# Mutating a minibinder against a bacterial peroxiredoxin

A reactive cysteine, used to reduce peroxides, is the signature residue of a peroxiredoxin. The bacterial protein studied here was paired with an 80-residue helical minibinder. All structures and changes in binding described below were computed, and none was measured.

Target sequence: MSDRSVSVRFDAASAAYATRIEVGAHVLTADEPAAVGGGDTGPTPGELLLSALGSCTAITLRMYAQRKQWPLTGIEVAVSYGEDDKNKTVILRDVRIEGALDATQRERLLQVANACPVHKILTGTVEIPTTLS

Starting binder: DLEEYLDELEDKFFDKAVEAADNGDFEAFLEIFREFYDEMGGYMSDDDLMYYMKFFMFMFQFNDDQVEEFRRLFEELENQ

Co-folded model of the target and the binder:
Amino acid sequence: MSDRSVSVRFDAASAAYATRIEVGAHVLTADEPAAVGGGDTGPTPGELLLSALGSCTAITLRMYAQRKQWPLTGIEVAVSYGEDDKNKTVILRDVRIEGALDATQRERLLQVANACPVHKILTGTVEIPTTLS
Amino acid sequence: DLEEYLDELEDKFFDKAVEAADNGDFEAFLEIFREFYDEMGGYMSDDDLMYYMKFFMFMFQFNDDQVEEFRRLFEELENQ
């Protein structure tokens, strides 16, 4: 749970499409590739979305395995956009587990991955009330 | 085997909590946690139970009011 909001800004000194992202004391850069006029100085907004899903998946599985005292020693989550489908976005998620876990434990972690909060947000209905000033 | 039984019971309660969250039913979640505590609490350290509380707060993205209500339930159960 976080009460912090995300601030995203650029000003006249910012190059091309580079944007500064601030959350508490944390600072990131988002940008676009050169092919569309960006500076490629950070991930794209779409790549940040994939990163949110990947990191949430990794954190969820680590917490679950720690609770179970299962010997999870590493995890890699590869997340990409799949082929376009007319009315939906497909996001492919490939989870690789390291550690002396048996097949049942690995299958359970796969089921738990679907419960991560970012997964639930992305597969649900989202409203984005917007104001302009 | 006790360890296996508790592991299966823990999975059962986790799955029920996920279903309550999917339905947006915070009251059902609180009841599920009370049942979890009644069944599992005697087999777990205070640190383990606190870890579960934090884990569920993370998993279900509770807002400030829900966090406070859940924390109050946890304190209530500890004082029984």

Near the target's Cys56 lay a largely nonpolar surface formed by Ile59, Thr60, Met63, Tyr64, Val112, Ala115 and Pro117, bordered by the basic Arg67, Lys68, Arg108 and Lys120. The binder met it mainly with helices 1 and 3. Each trial applied several mutations to the best design so far and was compared with that design.

## Helix 3 and the surface from Ala115 to Arg67

Trial 1 made E27D/M50N/M59L. Of the binder residues replaced, only Met59 in helix 3 had a lasting contact, lying against the target's Thr60, Ala115 and Pro117. The predicted verdict was a gain, and all three mutations were carried forward. Leu59 retained only Ala115, while the binder's Gln61 reached the target's Met1. Leucine's lower flexibility may have helped, but the contacts offered no clear explanation.

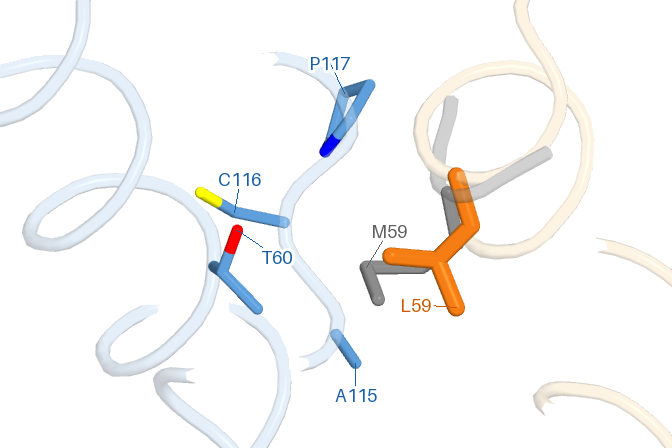
M59L beside target Thr60, Ala115, Cys116 and Pro117, with the old side chain gray, the new one orange and the target's residues blue. The close-ups each come from a single predicted structure, whose polar contacts are dashed; only those that persist from model to model count as bonds in the text.

Trial 2 introduced A21S/Y51A/L59W. The binder's Ala21 grazed target Lys120, Leu59 rested on Ala115, and Tyr51 in helix 3 lay against Arg67 while hydrogen-bonding to the backbone of Met63. The set was likely a setback for predicted binding. Ser21 and Trp59 kept their predecessors' contacts, but Ala51 lost the bond and hardly reached Arg67, making the missing tyrosine a plausible cause.

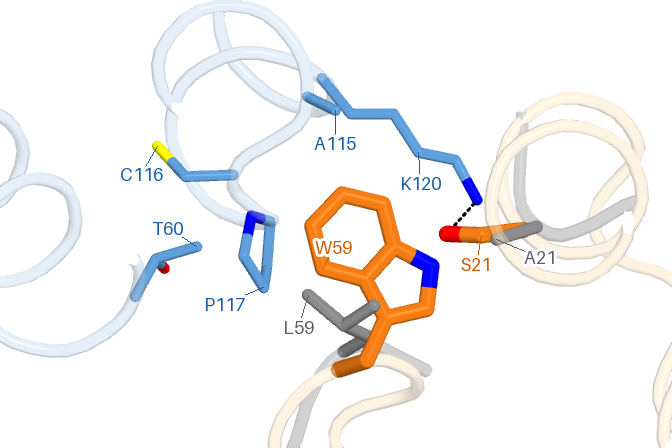
L59W and A21S with target Thr60, Ala115, Pro117 and Lys120.

Trial 3 combined E10R/F14I/Y51H. Besides Tyr51, it replaced two helix 1 residues: Glu10, salt-bridged to target Arg67 and Lys68, and Phe14, set against Tyr64, Arg108 and Val112. The modelled effect was a severe impairment. The variant could not be placed reliably on the target, so its contacts were unknown. An arginine facing two positive charges could have contributed, as could the smaller side chains at 14 and 51.

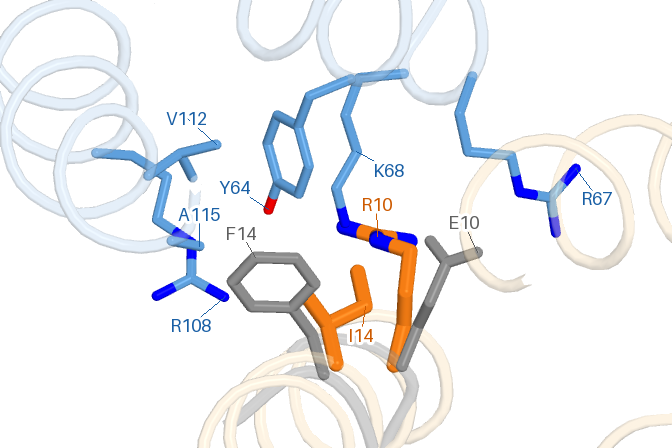
F14I and E10R, laid onto the earlier design's pose, near target Tyr64, Arg67, Lys68, Arg108 and Val112.

Trial 4 made Y51F/L59Y, removing the hydroxyl of the binder's Tyr51, by the target's Met63, and enlarging Leu59, on Ala115. The computed result was a loss. Phe51 stayed against Arg67 without the bond to Met63. Tyr59 touched Thr60 and Ala115 and hydrogen-bonded to the backbones of Val112 and Ala115. These new bonds apparently did not repay the lost one, or the cost of fitting a larger ring.

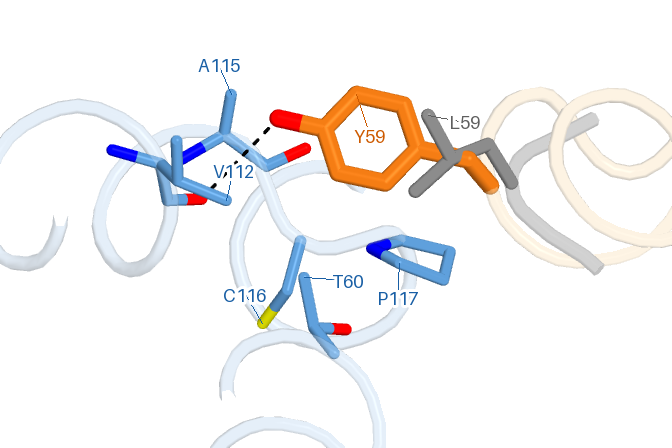
L59Y among target Thr60, Val112, Ala115 and Pro117.

Trial 5 introduced A28L/Y52I. The binder's Ala28 lay off the interface in helix 2, and Tyr52 in helix 3 hydrogen-bonded to target Arg67. The pair was a likely improvement in predicted binding, and both were kept. Ile52 made nonpolar contact with Arg67, and the binder's Phe55 gained contact with Tyr64, although Glu10 lost its bridge to Lys68. Arginine's hydrocarbon stem may suit an aliphatic neighbour, but Leu28 could also have helped through the binder's fold.

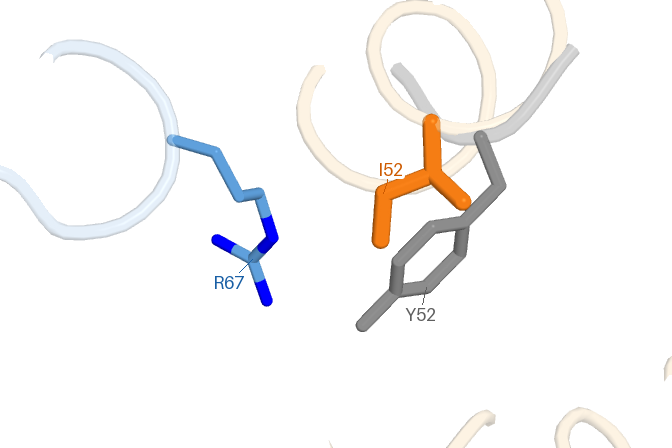
Y52I beside target Arg67.

## The Lys120 rim and the nonpolar centre

Trial 6 combined D22E/D48Y/L59I. The binder's Asp22 in helix 1 skimmed target Lys120, Asp48 in helix 3 formed a salt bridge with Arg67, and Leu59 now sat loosely among Thr60, Ala115, Cys116 and Pro117. Modelling indicated a severe impairment. Glu22 remained marginal, Ile59 settled on Thr60, and Tyr48 scarcely met Arg67. The broken salt bridge was a likely cost, perhaps compounded by a β-branched residue in the helix.

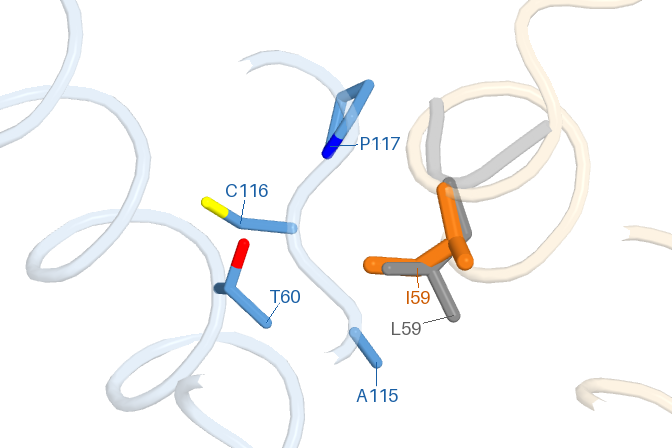
L59I with target Thr60, Ala115, Cys116 and Pro117.

Trial 7 made E10L/D22N/L59M, neutralising the binder's Glu10, paired with target Arg67, and Asp22, near Lys120, while restoring methionine at the loosely seated position 59. The predicted verdict was a large loss. Leu10 touched Arg67 without a salt bridge, Asn22 stayed peripheral, and Met59 reached Thr60 and Ala115. Removing two acids opposite a basic surface probably outweighed any added packing.

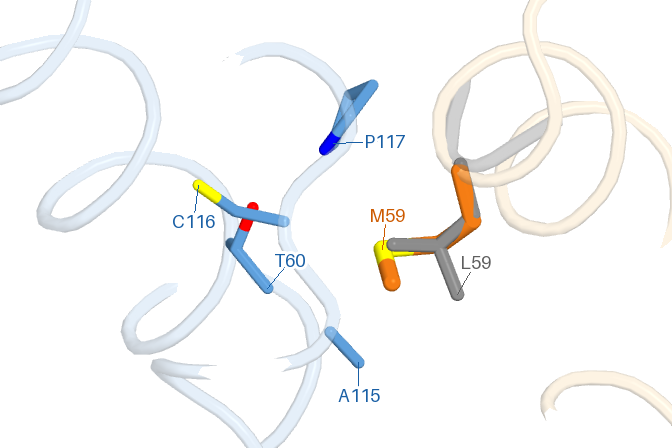
L59M with target Thr60, Ala115, Cys116 and Pro117.

Trial 8 introduced D22W/Y51W/I52D. The binder's Asp22 brushed target Lys120, Ile52 lay along Arg67, and Tyr51 was bonded to Met63 and in contact with Met63, Gln66 and Arg67. This was likely a setback for modelled binding. Trp22 spread over Asn114, Ala115 and Lys120, but Trp51 kept only Arg67. Asp52 bridged to that arginine as Asp48 let go, so one ion pair seemingly replaced another while the tyrosine's bond went unreplaced.

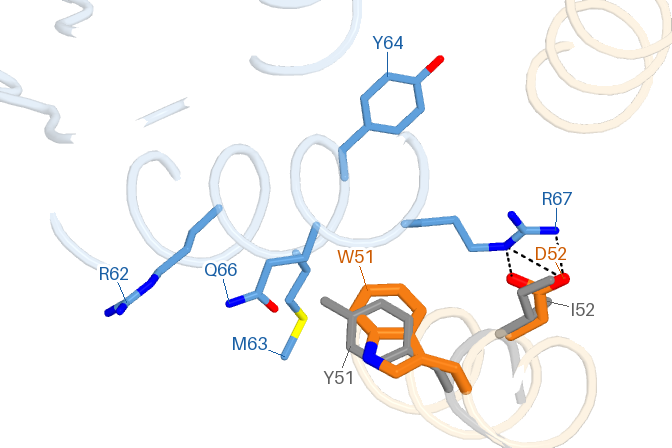
Y51W and I52D near target Met63, Gln66 and Arg67.

Trial 9 combined A21M/Q61E/R71K. The backbone of the binder's Ala21 hydrogen-bonded to target Lys120, Gln61 in a loop rested on Pro117, and Arg71 lay off the interface in helix 4. For predicted binding it was a probable wash, and nothing was retained. Met21 lost the contact and Lys71 made none, while Glu61 still met Pro117, perhaps because glutamate preserves glutamine's shape.

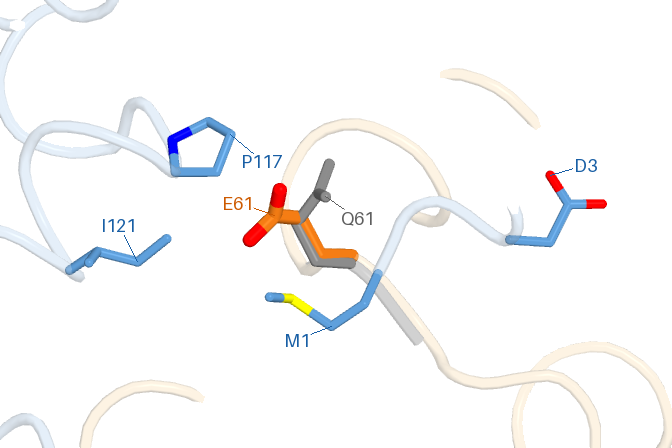
Q61E near target Met1, Asp3, Pro117 and Ile121.

Trial 10 made D7Y/F55I/L59V. The binder's Asp7 in helix 1 was salt-bridged to target Lys68, Phe55 in helix 3 covered Met63 and Tyr64, and Leu59 sat lightly near Ala115. The computed result was a large loss. Tyr7 held Lys68 only by a backbone hydrogen bond, Ile55 exchanged Tyr64 for Arg67, and Val59 touched Ala115. Two shorter, β-branched residues may have filled the centre poorly and strained the helix.

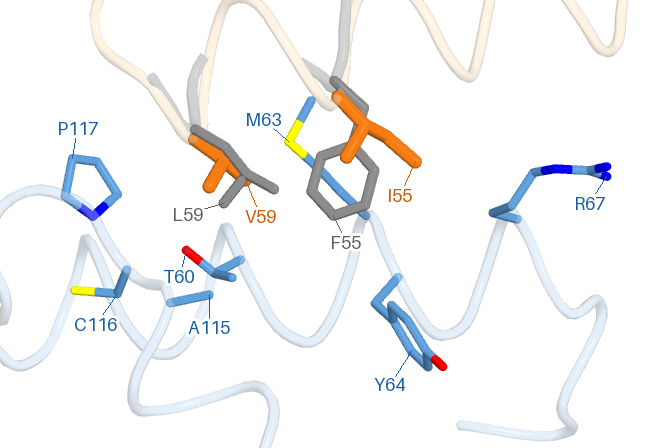
F55I and L59V with target Thr60, Met63, Tyr64, Arg67 and Ala115.

Trial 11 introduced D22Y/M57W, at binder residues that only brushed the target's Lys120 and Met1, respectively. The pair was likely a wash in predicted binding and was not adopted. Tyr22 lay against Lys120 and hydrogen-bonded to His119 and the Asn114 backbone, while Trp57 had no lasting contact. Bonds at an exposed rim compete with water, which may explain the lack of gain.

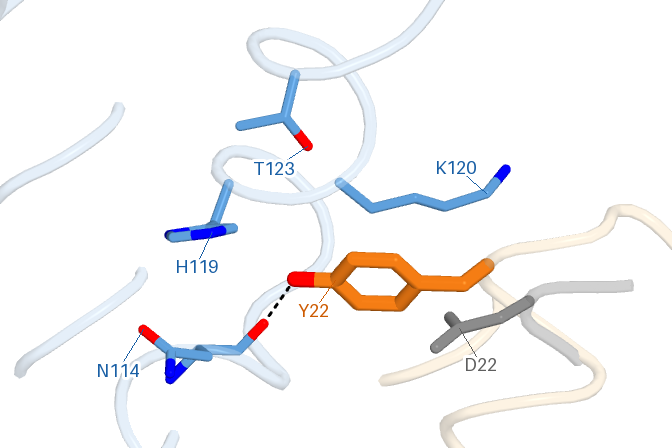
D22Y with target Asn114, His119, Lys120 and Thr123.

Trial 12 combined D22F/Y51S, replacing the binder's Asp22, at the edge by target Lys120, and Tyr51, bonded to Met63. Modelling pointed to a severe impairment. Phe22 met Ala115 and Lys120, but Ser51 only grazed Arg67, and the binder's Asp48 lost its salt bridge. Serine's hydroxyl was presumably on too short a side chain to reach the Met63 backbone.

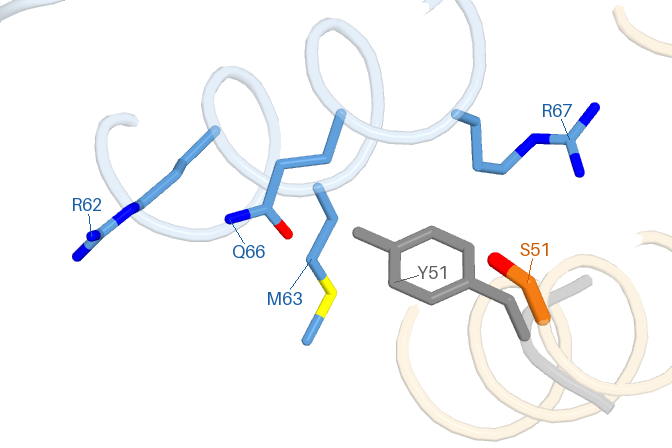
Y51S near target Arg62, Met63, Gln66 and Arg67.

## Met63, Tyr64 and their basic neighbours

Trial 13 made D48Q/F55W. The binder's Asp48 was paired with target Arg67, and Phe55 lay over Met63 and Tyr64. The predicted verdict was a large loss. Gln48 made little contact with Arg67. Trp55 kept both neighbours, but the binder's Phe14 lost Tyr64 and its Val18 lost Ala115. The larger ring may have displaced helix 1, adding to the cost of the missing charge.

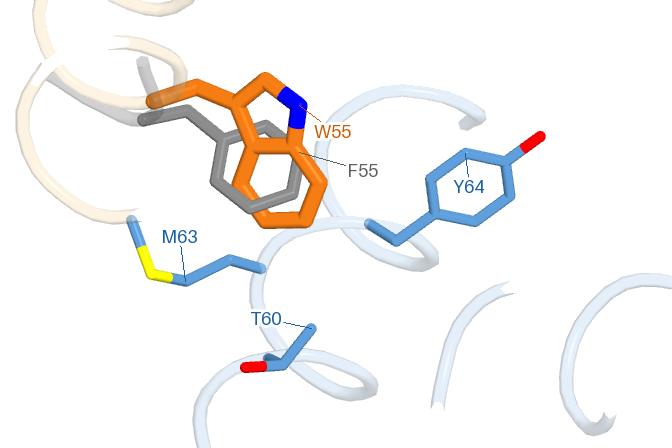
F55W against target Thr60, Met63 and Tyr64.

Trial 14 introduced F55H/D64H, changing the binder's Phe55, on target Met63 and Tyr64, and Asp64 in helix 4, which skimmed Met1. The pair was likely a setback for computed binding. His55 kept the same partners, and His64 grazed the target's Asp3. The contacts explained little, though burying a polar ring in a nonpolar patch could have been costly.

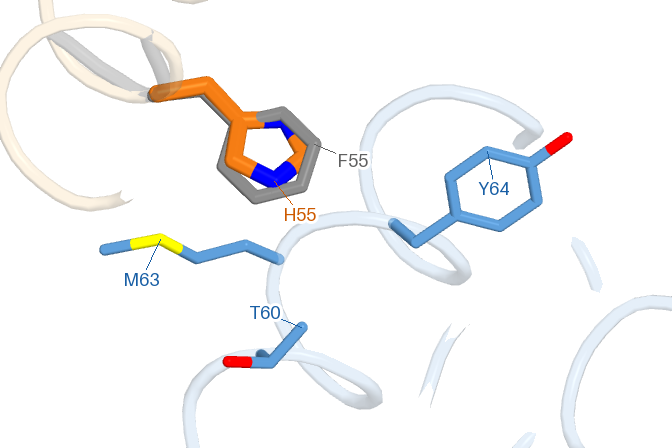
F55H against target Thr60, Met63 and Tyr64.

Trial 15 combined D7S/F33Y. The binder's Asp7 formed a salt bridge with target Lys68, while Phe33 lay off the interface in helix 2. The modelled effect was a probable improvement, and both mutations were carried forward. Ser7 hydrogen-bonded to Lys68 through both side chain and backbone, and the binder's Asp48 added packing against Arg67. A small polar residue may have suited this edge, although Tyr33, still without target contact, could have contributed indirectly.

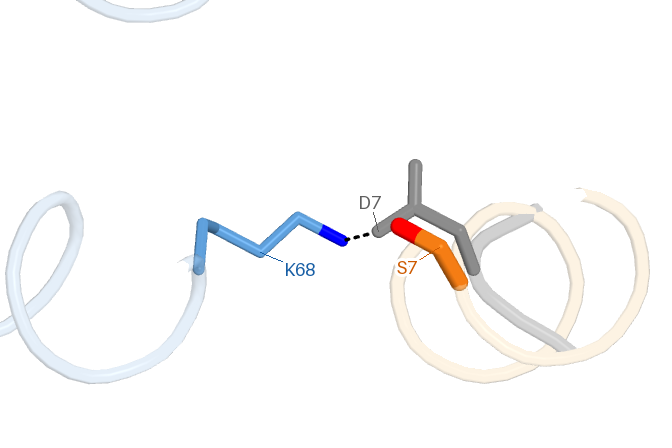
D7S beside target Lys68.

Trial 16 made D48E/Y51Q. The binder's Asp48 lay against target Arg67 in a salt bridge, and Tyr51 spanned Met63, Gln66 and Arg67. The computed result was a large loss. Glu48 preserved the bridge, though not the packing, whereas Gln51 made no lasting contact. The loss of the ring and its hydrogen bond seemed the likelier cause.

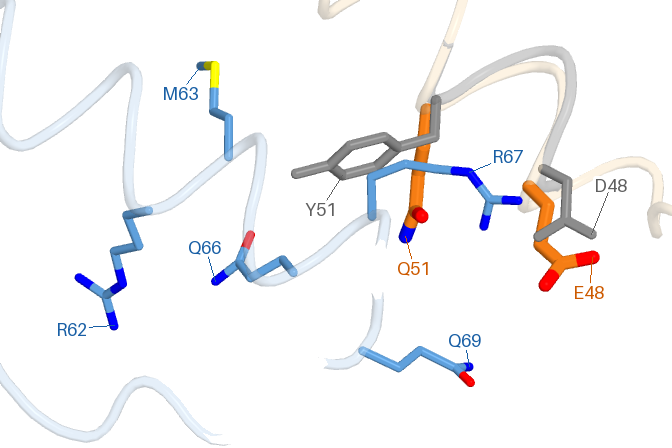
Y51Q and D48E near target Met63, Gln66 and Arg67.

Trial 17 introduced E8A/Y37M/Y51Q. Of the three binder residues, only Tyr51 engaged the target, again at Met63, Gln66 and Arg67. The set was likely a major setback for predicted binding. Gln51 touched Arg67 but formed no bond to Met63, and Ala8 and Met37 stayed off the interface. A second large loss with different companions strengthened the case against Y51Q, although effects on the fold remained possible.

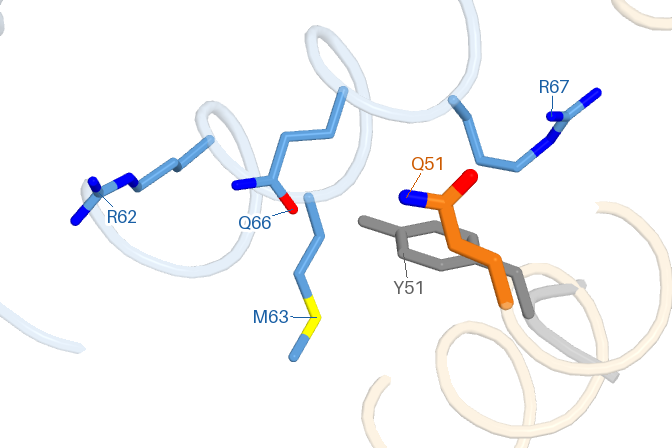
Y51Q near target Arg62, Met63, Gln66 and Arg67.

Trial 18 combined D46L/F55M/N63P. The binder's Asp46 and Asn63 had no persistent target contact, and Phe55 covered target Met63 and Tyr64. Modelling suggested a wash, and the mutations were not kept. Leu46 and Pro63 made no lasting contact either. Met55 retained only Met63, while the binder's Leu59 gained Thr60. A flexible, nonpolar side chain could apparently stand in for the ring.

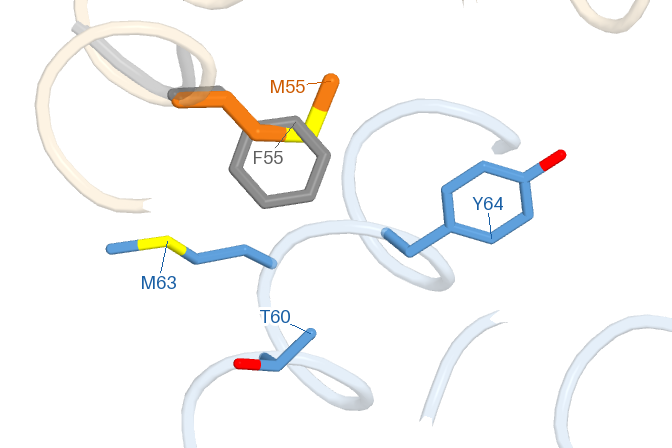
F55M against target Thr60, Met63 and Tyr64.

## What the target wants from a binder

The best design overall came from trial 15 and carried D7S/E27D/A28L/F33Y/M50N/Y52I/M59L. It was predicted to bind far better than the starting binder, with a confidently modelled interface.

Final binder: DLEEYLSELEDKFFDKAVEAADNGDFDLFLEIYREFYDEMGGYMSDDDLNYIMKFFMFLFQFNDDQVEEFRRLFEELENQ

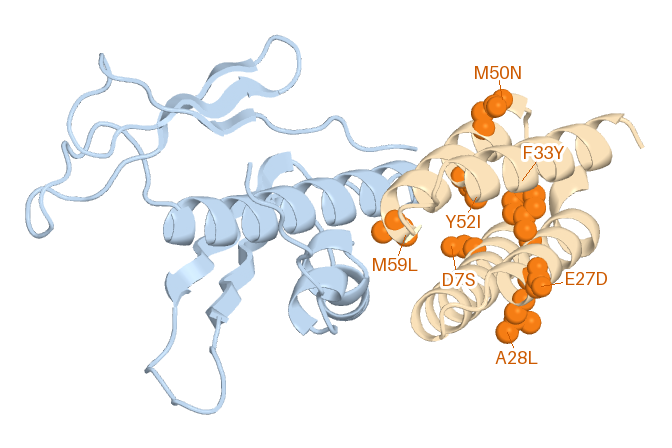
The final complex, with the target pale blue, the binder pale orange and the side chains that differ from the start shown as orange spheres.

No mutation was tested alone, so preferences at single positions remain inferences. The predictions most consistently favored tyrosine at binder position 51, with its ring against target Met63, Gln66 and Arg67 and a hydrogen bond to the Met63 backbone. Every variant that replaced it fared worse.

In the centre, they favored nonpolar side chains of moderate size: phenylalanine at binder position 55, with methionine tolerated, and leucine at 59, near target Ala115. The binder's Phe14 covered target Tyr64 and Val112, and its Phe58, never varied, met Ile59, Thr60, Met63 and Pro117.

Along the basic border, they favored acids at binder positions 10 and 48 and isoleucine at 52, all facing target Arg67, with serine at 7 beside Lys68. The binder's untested Asp11 and Asp15 formed salt bridges with target Arg108, and Asp11 also with Lys68. Asp22 paired with Lys120, where larger residues added contacts without evident benefit.

The predictions argued against replacing Tyr51, removing the acids that face target Arg67, putting polar or oversized rings at binder position 55, or using β-branched residues at 55 and 59.